Design notes: a nanobody against the PTS system IIA component (Fru family) from Dielma fastidiosa

Target sequence: MKLTDVTNEKLVMIDTEFNSKEECIDALCERLAQAGKIKNIDDFKQAVREREDLCSTYCTMEIAIPHGITSTVLSSSLCFLKNKQCFDWDGDGETPVRYLFLIAVSGDNHTGENNEHMAILSKIATLTIEDDFRAALADLKSADEFINLLNGIEKEN

Starting nanobody, numbered straight along the chain: EVQLVESGGGLVQPGGSLRLSCAASDYTFSNRLNGWYRQAPGKGREFVAAILLVQFLFYADSVKGRFTISRDNSKNTVYLQMNSLRAEDTAVYYCAAIPPLTGEVKYWGQGTQVTVSS

This is the structural model for those sequences.
């Protein structure tokens, strides 16, 4: 599975000016709904909140990876958001976030050998620890550049 | 040479608990996807649980709520806490290093037997 199979430029927002986790997730959930990826926005938002409540998805280095698994997701999808400024992810003054990777996973594809949840999340989390990848995120100016970045990474292998 | 060594298996009654450990040599668990698979007699290996970083935990539906995976980076060890054990959990449990891009296990441990029987 390639990351570019589960995302596209309509699921990417660059140079946003949001101030909270909720604003960012709300905006990306509307993109998912507009793209026909989820049936019920409120059900998906609840799944994301429930996951976040178990353990914050703050990953250091200004990155968070919120995600949810639910039957309302029609096809597993990756969204990306780059905000102009950092905001406090957990409201504790210690979790600055500028970059979000929101992952929507279909309830049917998260167990056994076809675990899309583990596949998408592990690819993203592994990339975020690479200095070159983070530098590329900092230089992004458009949604198309994000898609091209992922394409370039997956072709190198 | 990379080696993954499991311990903590044994015989336990239904409803009981066991804690499996996997220690690695020539391989560092931190910042990598690692987990547990199991194989019951006459069946293929099946996914049980995996951990990435400290906060990304993955479980098969059959073990959610009963098993907990964790990692101690200072000891370079991955754990599987197994509670409320059932006869169907009887299997050889294998520690695994899982490359995220392929989903194929790169390194397997030798396995540790867990038997749940009254």
């Amino acid at each position: 599975m390639k990351l570019t199979d589960v995302t596209n430029e309509k699921l990417v927002m660059i140079d946003t000016e949001f101030n909270s986790k909720e604003e960012c997730i709300d905006a990306l959930c509307e993109r998912l709904a507009q793209a026909g990826k989820i049936k019920n926005i409120d059900d998906f938002k609840q799944a994301v909140r429930e996951r976040e409540d178990l353990c914050s998805t703050y990953c250091t280095m200004e990155i968070a990876i919120p995600h949810g698994i639910t039957s309302t997701v029609l096809s597993s999808s990756l969204c990306f958001l780059k905000n102009k400024q950092c905001f406090d992810w957990d409201g504790d003054g210690e979790t600055p976030v500028r970059y979000l990777f929101l992952i929507a996973v279909s309830g049917d594809n998260h167990t056994g050998e076809n675990n899309e949840h583990m596949a998408i999340l592990s690819k993203i989390a592994t990339l975020t620890i690479e200095d070159d990848f983070r530098a590329a995120l900092a230089d992004l100016k458009s949604a198309d550049e994000f898609i091209n970045l992922l394409n370039g990474i997956e072709k190198e292998n | 040479e990379v080696q993954l060594v499991e311990s903590g298996g044994g015989l336990v009654q239904p409803g009981g608990s066991l804690r499996l450990s996997c220690a690695a040599s020539d391989y560092t668990f931190s910042n990598r996807l690692n987990g547990w698979y199991r194989q019951a007699p006459g069946k293929g290996r099946e996914f049980v649980a995996a951990i990435l970083l400290v906060q990304f935990l993955f479980y098969a539906d059959s073990v959610k709520g009963r098993f907990t995976i964790s990692r101690d980076n200072s000891k370079n060890t991955v754990y599987l806490q197994m509670n409320s054990l059932r006869a169907e959990d009887t299997a050889v449990y294998y520690c695994a290093a899982i490359p995220p891009l392929t989903g194929e296990v790169k390194y397997w441990g030798q396995g540790t037997q867990v038997t749940v029987s009254s």

Nothing here has been measured at the bench: the structures and the effects of every mutation are computed predictions.

1. Round 1 makes one mutation, Gln55Tyr, in the binder's CDR2. Gln55 hydrogen-bonds through its backbone to target Arg51 and through its side chain to the backbone of target Tyr58, and it packs against target Cys55. The binder is altered by Gln55Tyr, and its predicted grip on the target is thereby loosened. The model no longer settles on a trustworthy placement, so no new contacts can be read. A likely reason is that Tyr, bulkier and without the amide, cannot replace the side chain's hydrogen bond. Gln55 stays.

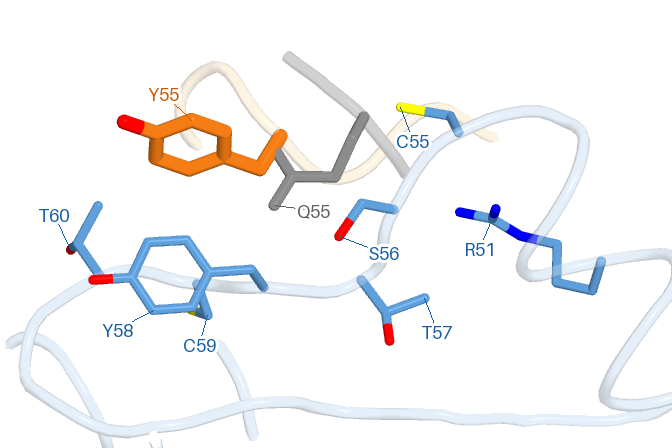
Close-up of Gln55Tyr, with the old side chain in gray, the new one in orange and target residues including Arg51, Cys55 and Tyr58 in blue. Each close-up shows one of several predicted models, with close polar atoms joined by dashes; a bond that most other predictions lack is treated as absent in the text.

2. Round 2 tries Phe56Tyr, also in CDR2. Phe56 nestles among target residues Thr57, Cys59, Ile65, His67 and Leu121. If Phe56Tyr were made, binding to the target would probably be compromised. Again the predicted complex is too uncertain to interpret residue by residue. The added hydroxyl may sit poorly in largely nonpolar surroundings. Phe56 stays.

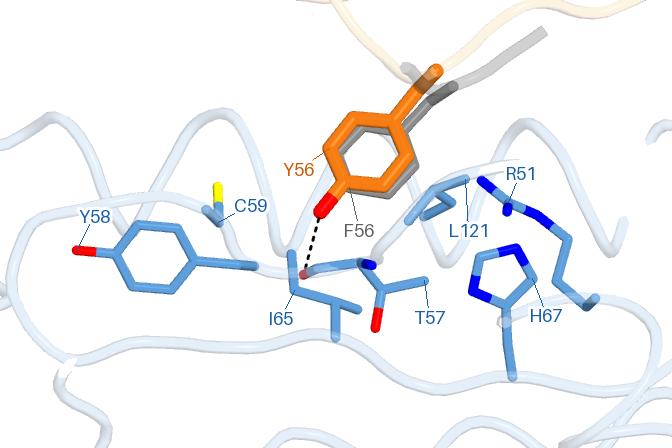
Close-up of Phe56Tyr beside target residues including Cys59, Ile65, His67 and Leu121.

3. Round 3 combines Leu33Val in CDR1 with Pro100Ile and Leu101Phe in CDR3. Leu33 packs against target Met118, Pro100 against target Ser122 and Thr126, and Leu101 against target Lys123, to which its backbone also hydrogen-bonds. The trio is likely, relative to the current lead, detrimental to binding the target. The model gives no dependable position for the altered binder, and the three effects cannot be separated. None is carried forward.

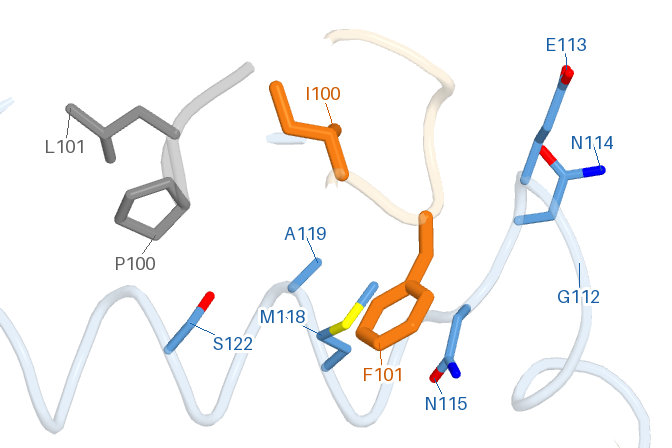
Close-up of Leu101Phe and Pro100Ile, laid onto the earlier design's pose, near target residues including Met118, Ala119 and Ser122.

4. Round 4 returns to position 56 with Phe56Trp. The Phe ring still has target Thr57, Cys59, Ile65, His67 and Leu121 around it. Once the Phe56Trp variant is adopted, the binder is predicted to bind the target more loosely. No reliable new contacts emerge. Trp is nonpolar enough for the site but larger than Phe, so space may be the difficulty. Phe56 remains.

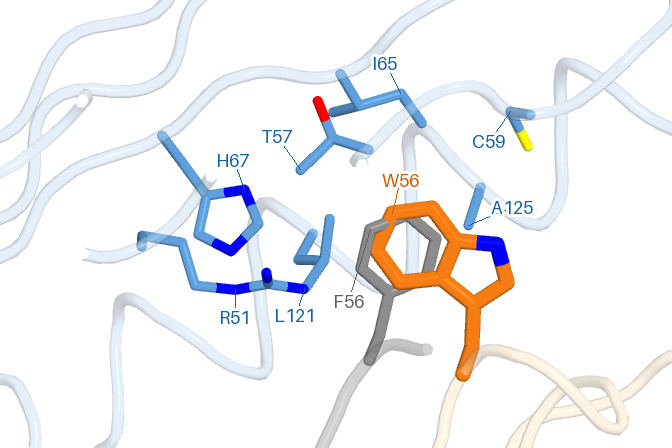
Close-up of Phe56Trp beside target residues including Cys59, Ile65, Leu121 and Ala125.

5. Round 5 joins Phe56Met in CDR2 to Pro100Tyr and Leu101Ala in CDR3. The old residues are those already met: Phe56 among target Cys59, Ile65 and Leu121, Pro100 on target Ser122 and Thr126, and Leu101 on target Lys123. Once the three mutations are introduced, the binder becomes, by prediction, a weaker binder. Its placement on the target is left unresolved. Met gives up the aromatic ring and Ala much of the Leu side chain, but how much each matters is unknown. All three are dropped.

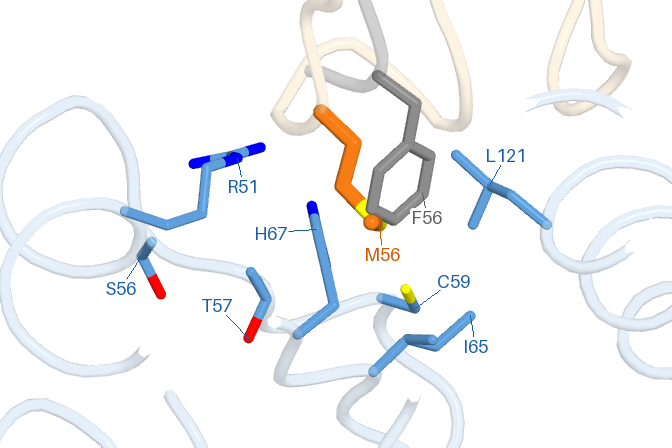
Close-up of Phe56Met beside target residues including Thr57, Cys59, Ile65 and Leu121.

6. Round 6 makes Pro100Leu alone, in CDR3. Pro100 rests on target Ser122 and Thr126. The binder bearing Pro100Leu underperforms the current lead in the predictions. The modelled complex is not firm enough to show where Leu100 goes. The longer side chain may crowd this part of the interface. Pro100 is kept.

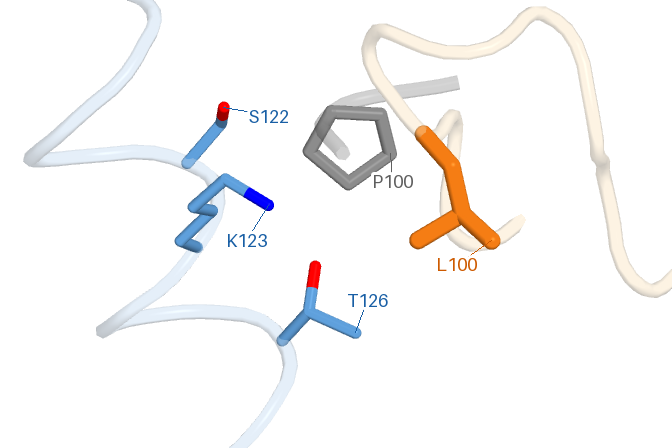
Close-up of Pro100Leu near target Ser122, Lys123 and Thr126.

7. Round 7 makes Pro100Gly at the same CDR3 position, where Pro100 packs against target Ser122 and Thr126. The binder is altered by Pro100Gly, and its predicted grip on the target is thereby tightened. Gly100 itself makes no steady contact, but neighbors gain some: Leu52 reaches target Leu121, Leu53 reaches target Cys59, and Leu101 reaches target Thr126. Gly is small and flexible, which may let the loop settle better. Pro100Gly is carried forward into a new current lead.

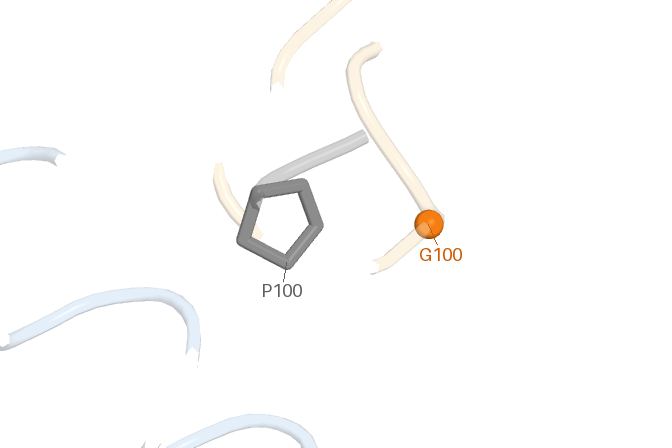
Close-up of Pro100Gly, with the old binder laid onto the new pose and no target residue near enough to be drawn.

8. Round 8 tests Phe56Tyr again, now with Gly100 in place. Phe56 keeps its packing against target Thr57, Cys59, Ile65, His67 and Leu121. If Phe56Tyr were made, binding would probably be severely compromised, a larger predicted loss than in round 2. The model again fails to fix a believable arrangement. The same inference holds: a polar hydroxyl seems unwelcome here. Phe56 stays.

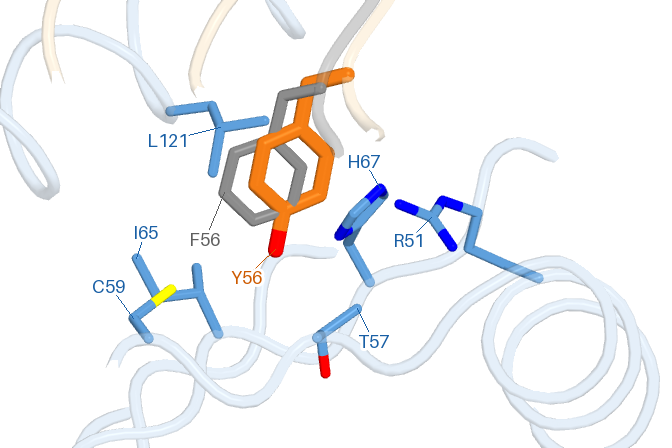
Close-up of Phe56Tyr in the Gly100 background, beside target residues including Cys59, Ile65, His67 and Leu121.

9. Round 9 makes Leu101Pro in CDR3. Leu101 now packs against target Lys123, Thr126 and Leu127, and its backbone hydrogen-bonds to Lys123. Leu101Pro is likely, relative to the current lead, strongly detrimental to binding the target. No contacts of Pro101 can be trusted. Pro is rigid and offers a smaller nonpolar side chain than Leu, so either loop shape or packing may suffer. Leu101 stays.

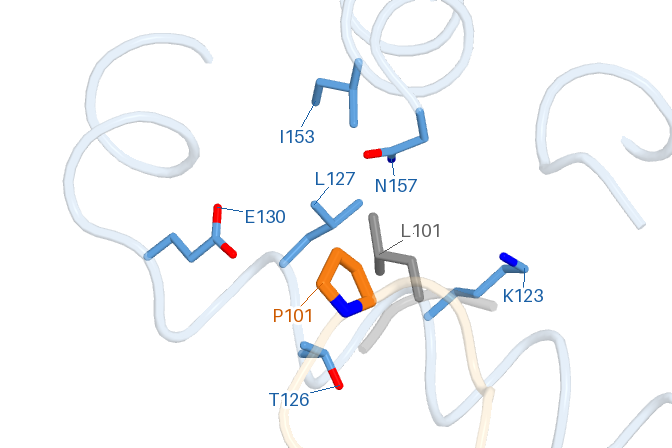
Close-up of Leu101Pro near target residues including Lys123, Thr126, Leu127 and Asn157.

10. Round 10 combines Leu33Phe in CDR1, Phe58Thr in CDR2 and Thr102Lys in CDR3. Leu33 packs on target Met118 and Ser122, Phe58 on target His117, Met118 and Leu121, while Thr102 only grazes target Lys123. Once this triple variant is adopted, the binder is predicted to bind the target far more loosely. How it would sit is unclear. Lys102 would bring a second positive charge near target Lys123, a plausible contributor, though the blame cannot be divided. All three are set aside.

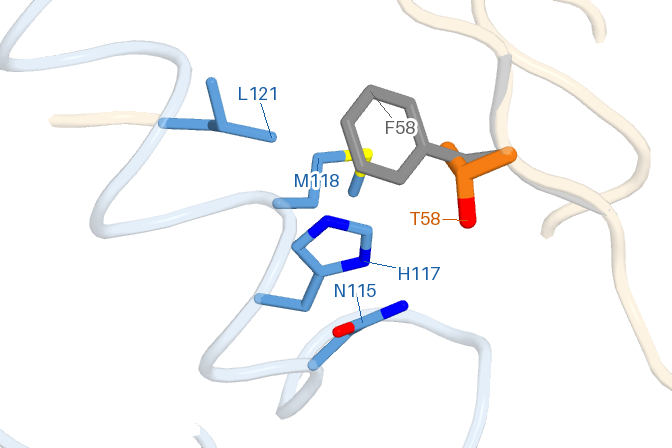
Close-up of Phe58Thr, laid onto the earlier design's pose, near target Asn115, His117, Met118 and Leu121.

11. Round 11 makes Phe58His alone. Phe58, in CDR2, lies against target His117, Met118 and Leu121. Once Phe58His is introduced, the binder becomes a much weaker binder, by prediction. The modelled pose is again too doubtful to read. His keeps an aromatic ring but is more polar, which probably suits the nonpolar side chains of Met118 and Leu121 less well. Phe58 stays.

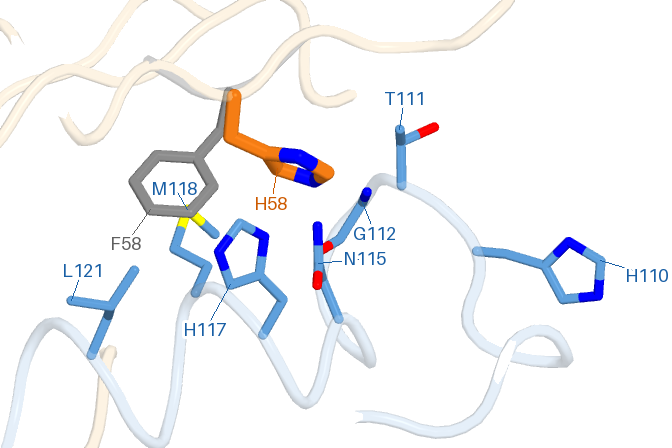
Close-up of Phe58His, laid onto the earlier design's pose, near target residues including His117, Met118 and Leu121.

12. Round 12 combines Leu52Ile in CDR2 with Pro99Gln and Gly103Leu in CDR3. Leu52 packs on target Leu121, Ser122 and Ala125; Pro99 brushes target Thr126; Gly103 makes no steady contact. The binder bearing these three mutations outperforms the current lead by a wide margin in the predictions. Ile52 trades Leu121 for target Thr126, Leu103 packs on target Ala119, and Gln99 touches nothing steadily. Nearby, Ala50 gains target Met118 and Leu53 gains target Ile129, while Asn31 loses Ile129 and Leu101 loses its backbone hydrogen bond to Lys123. Added nonpolar packing may help, but no single mutation earns the credit. All three join Gly100 in the new current lead.

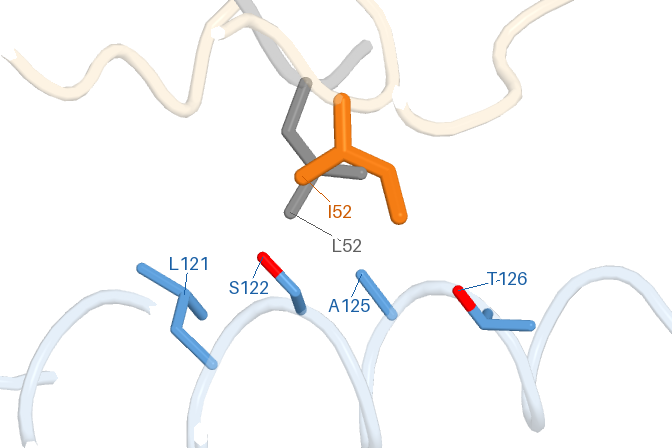
Close-up of Leu52Ile near target Leu121, Ser122, Ala125 and Thr126.

13. Round 13 combines Leu53Ala, Phe56Ser and Tyr59Leu, all in CDR2. Leu53 packs on target Cys59 and Ile129, Phe56 on its usual group around target Ile65 and Leu121, and Tyr59 on nothing steady. The binder is altered by these three mutations, and its predicted grip on the target is thereby greatly loosened. The pose shifts, and all three new residues make only glancing contacts. Val54 takes over the backbone hydrogen bond to target Arg51 from Gln55, and Ala50 loses target Met118. Shrinking two nonpolar side chains probably costs packing, though the shares are unknown. None is kept.

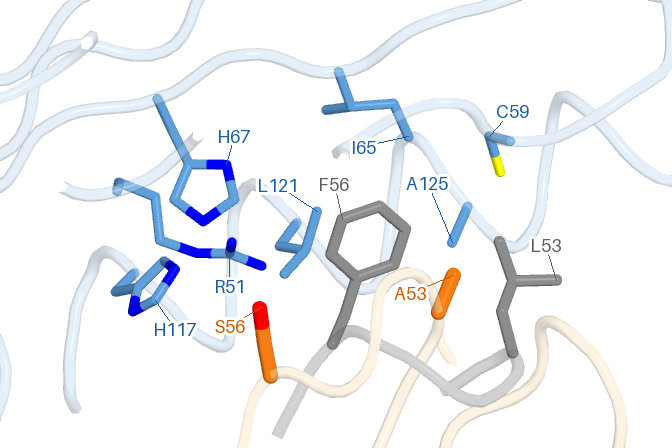
Close-up of Phe56Ser and Leu53Ala near target residues including Cys59, Ile65, Leu121 and Ala125.

14. Round 14 makes Phe29Leu in CDR1, where Phe29 has no steady contact with the target. If Phe29Leu were made, binding would probably be untouched. Leu29 makes no steady contact either. Elsewhere Asn31 gains target Ile129, while Leu53 swaps Ile129 for target Ala125. One nonpolar residue replacing another away from the target fits a neutral result. The current lead keeps Phe29.

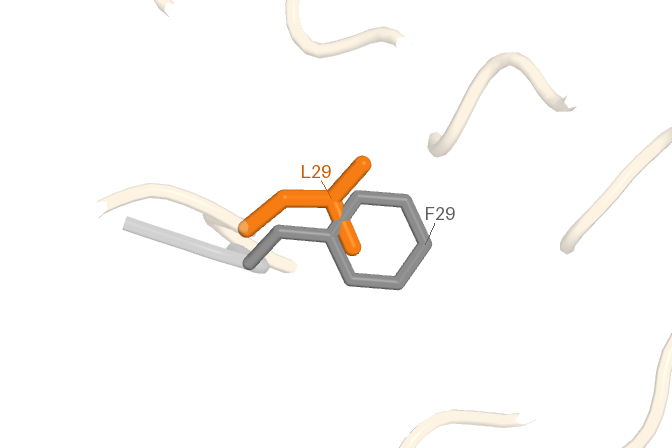
Close-up of Phe29Leu, with no target residue near enough to be drawn.

15. Round 15 combines Tyr59Ser in CDR2 with Gly100Ser and Leu101Ile in CDR3. Tyr59 has no steady contact, Gly100 skims target Ser122, Lys123 and Thr126, and Leu101 packs on target Lys123, Thr126 and Leu127. Together they are likely, relative to the current lead, highly detrimental to binding the target. Yet Ser100 gains hydrogen bonds to Ser122 and Thr126. Ile101 keeps Lys123 and adds target Asn157 but loses Thr126 and Leu127; Ala50 loses target Met118, and Leu53 loses target Cys59 and Ile129. Lost nonpolar packing may outweigh the new polar contacts. None is carried forward.

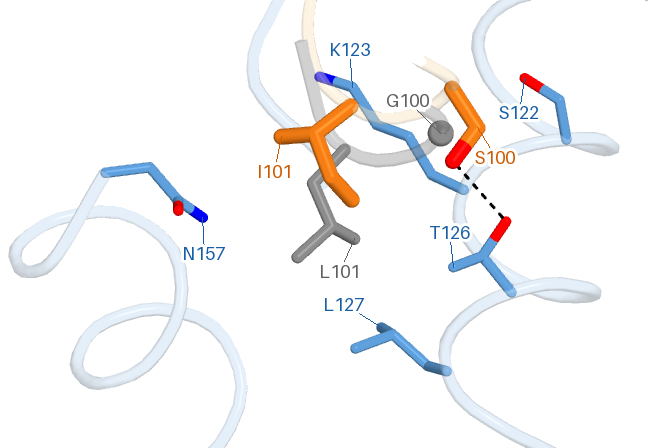
Close-up of Leu101Ile and Gly100Ser near target residues including Ser122, Thr126, Leu127 and Asn157.

16. Round 16 combines Leu33Phe in CDR1, Ile52Leu in CDR2 and Gly100Ile in CDR3. Leu33 packs on target Met118 and Ser122, Ile52 on target Ser122, Ala125 and Thr126, and Gly100 makes only light contact. Once this variant is adopted, the binder is predicted to bind the target far more loosely. Phe33 keeps its old partners, Leu52 gives up Thr126, and Ile100 packs on Ser122 and Thr126. But Ala50 loses target Met118, Leu53 loses target Cys59, and Gln55 loses target Cys55. These shifts do not fully explain so large a drop. The lead is unchanged.

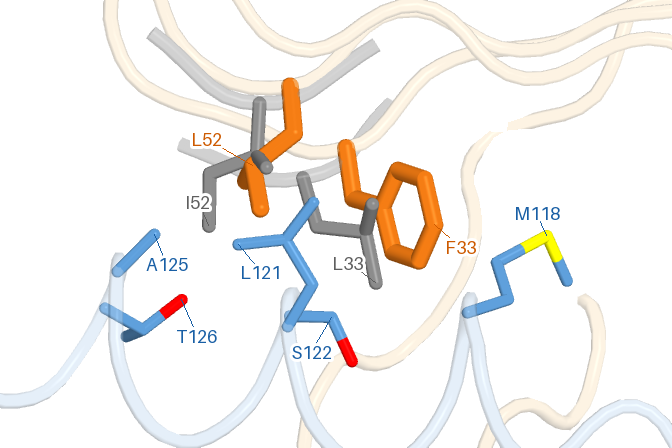
Close-up of Ile52Leu and Leu33Phe near target residues including Met118, Ser122, Ala125 and Thr126.

17. Round 17 combines Asn31Asp in CDR1 with Phe56Arg and Tyr59Ile in CDR2. Asn31 just grazes target Ile129, Phe56 packs among target Thr57, Cys59, Ile65, His67 and Leu121, and Tyr59 has no steady partner. Once these mutations are introduced, the binder becomes, by prediction, a far weaker binder. No credible pose remains to show new contacts. Arg56 would put a positive charge in a mostly nonpolar site near target Arg51, a likely but unisolated problem. All three are rejected.

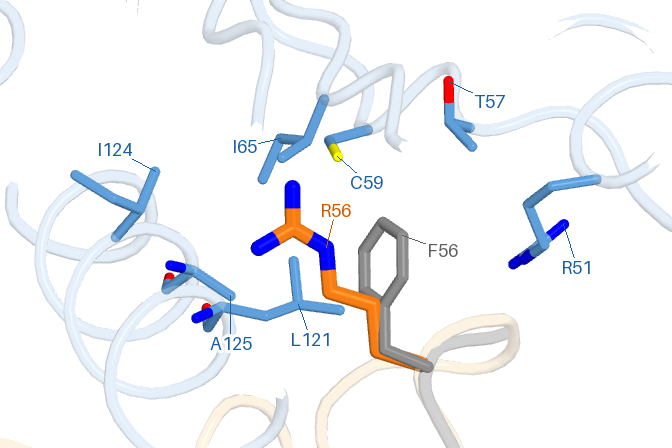
Close-up of Phe56Arg, laid onto the earlier design's pose, near target residues including Arg51, Cys59, Ile65 and Leu121.

The best design overall is therefore the lead from round 12, carrying Pro100Gly, Leu52Ile, Pro99Gln and Gly103Leu. It is predicted to bind far better than the starting nanobody.

Final nanobody: EVQLVESGGGLVQPGGSLRLSCAASDYTFSNRLNGWYRQAPGKGREFVAAIILVQFLFYADSVKGRFTISRDNSKNTVYLQMNSLRAEDTAVYYCAAIQGLTLEVKYWGQGTQVTVSS

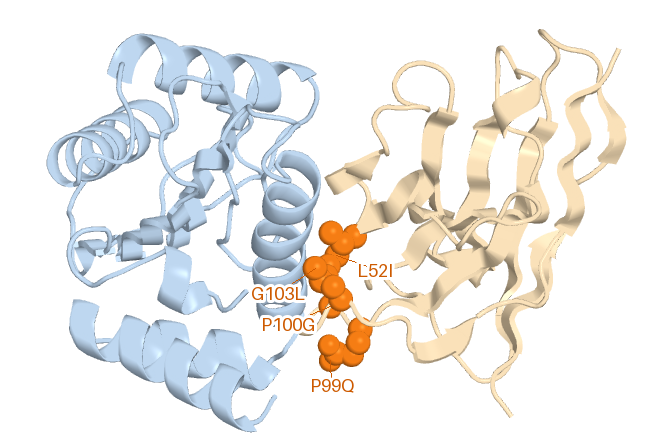
The whole final complex, with the target in pale blue, the binder in pale orange and the side chains that differ from the start as orange spheres.

What this target wants from a binder, as far as the predictions go, is a nonpolar CDR2 surface with a few well-placed polar contacts. Position 56 carries much of it: Phe is favored among target Cys59, Ile65 and Leu121, and Tyr and Trp each lose on their own. Met, Ser and Arg also appear in losing combinations. Position 58 favors Phe against target Met118 and Leu121; His alone is much worse. Position 55 favors Gln, which bonds to target Arg51 and Tyr58, over Tyr.

In CDR3, position 100 favors Gly: Leu loses to Pro, and Gly beats it. Larger residues and Ser also fail there, though only in combinations. Position 101 favors Leu, with Pro strongly disfavored. Leu33, Ile52, Leu53 and Leu103 supply further nonpolar packing in the final model, but their separate contributions are untested, as are those of the unaltered Phe47 and Ala50. Position 29 tolerates Leu.

The predictions favor avoiding added polarity at 56 and 58, bulk at 100 and Pro at 101. They also caution against counting contacts gained as proof of progress: Ser100 arrives with new hydrogen bonds in a variant that fares far worse.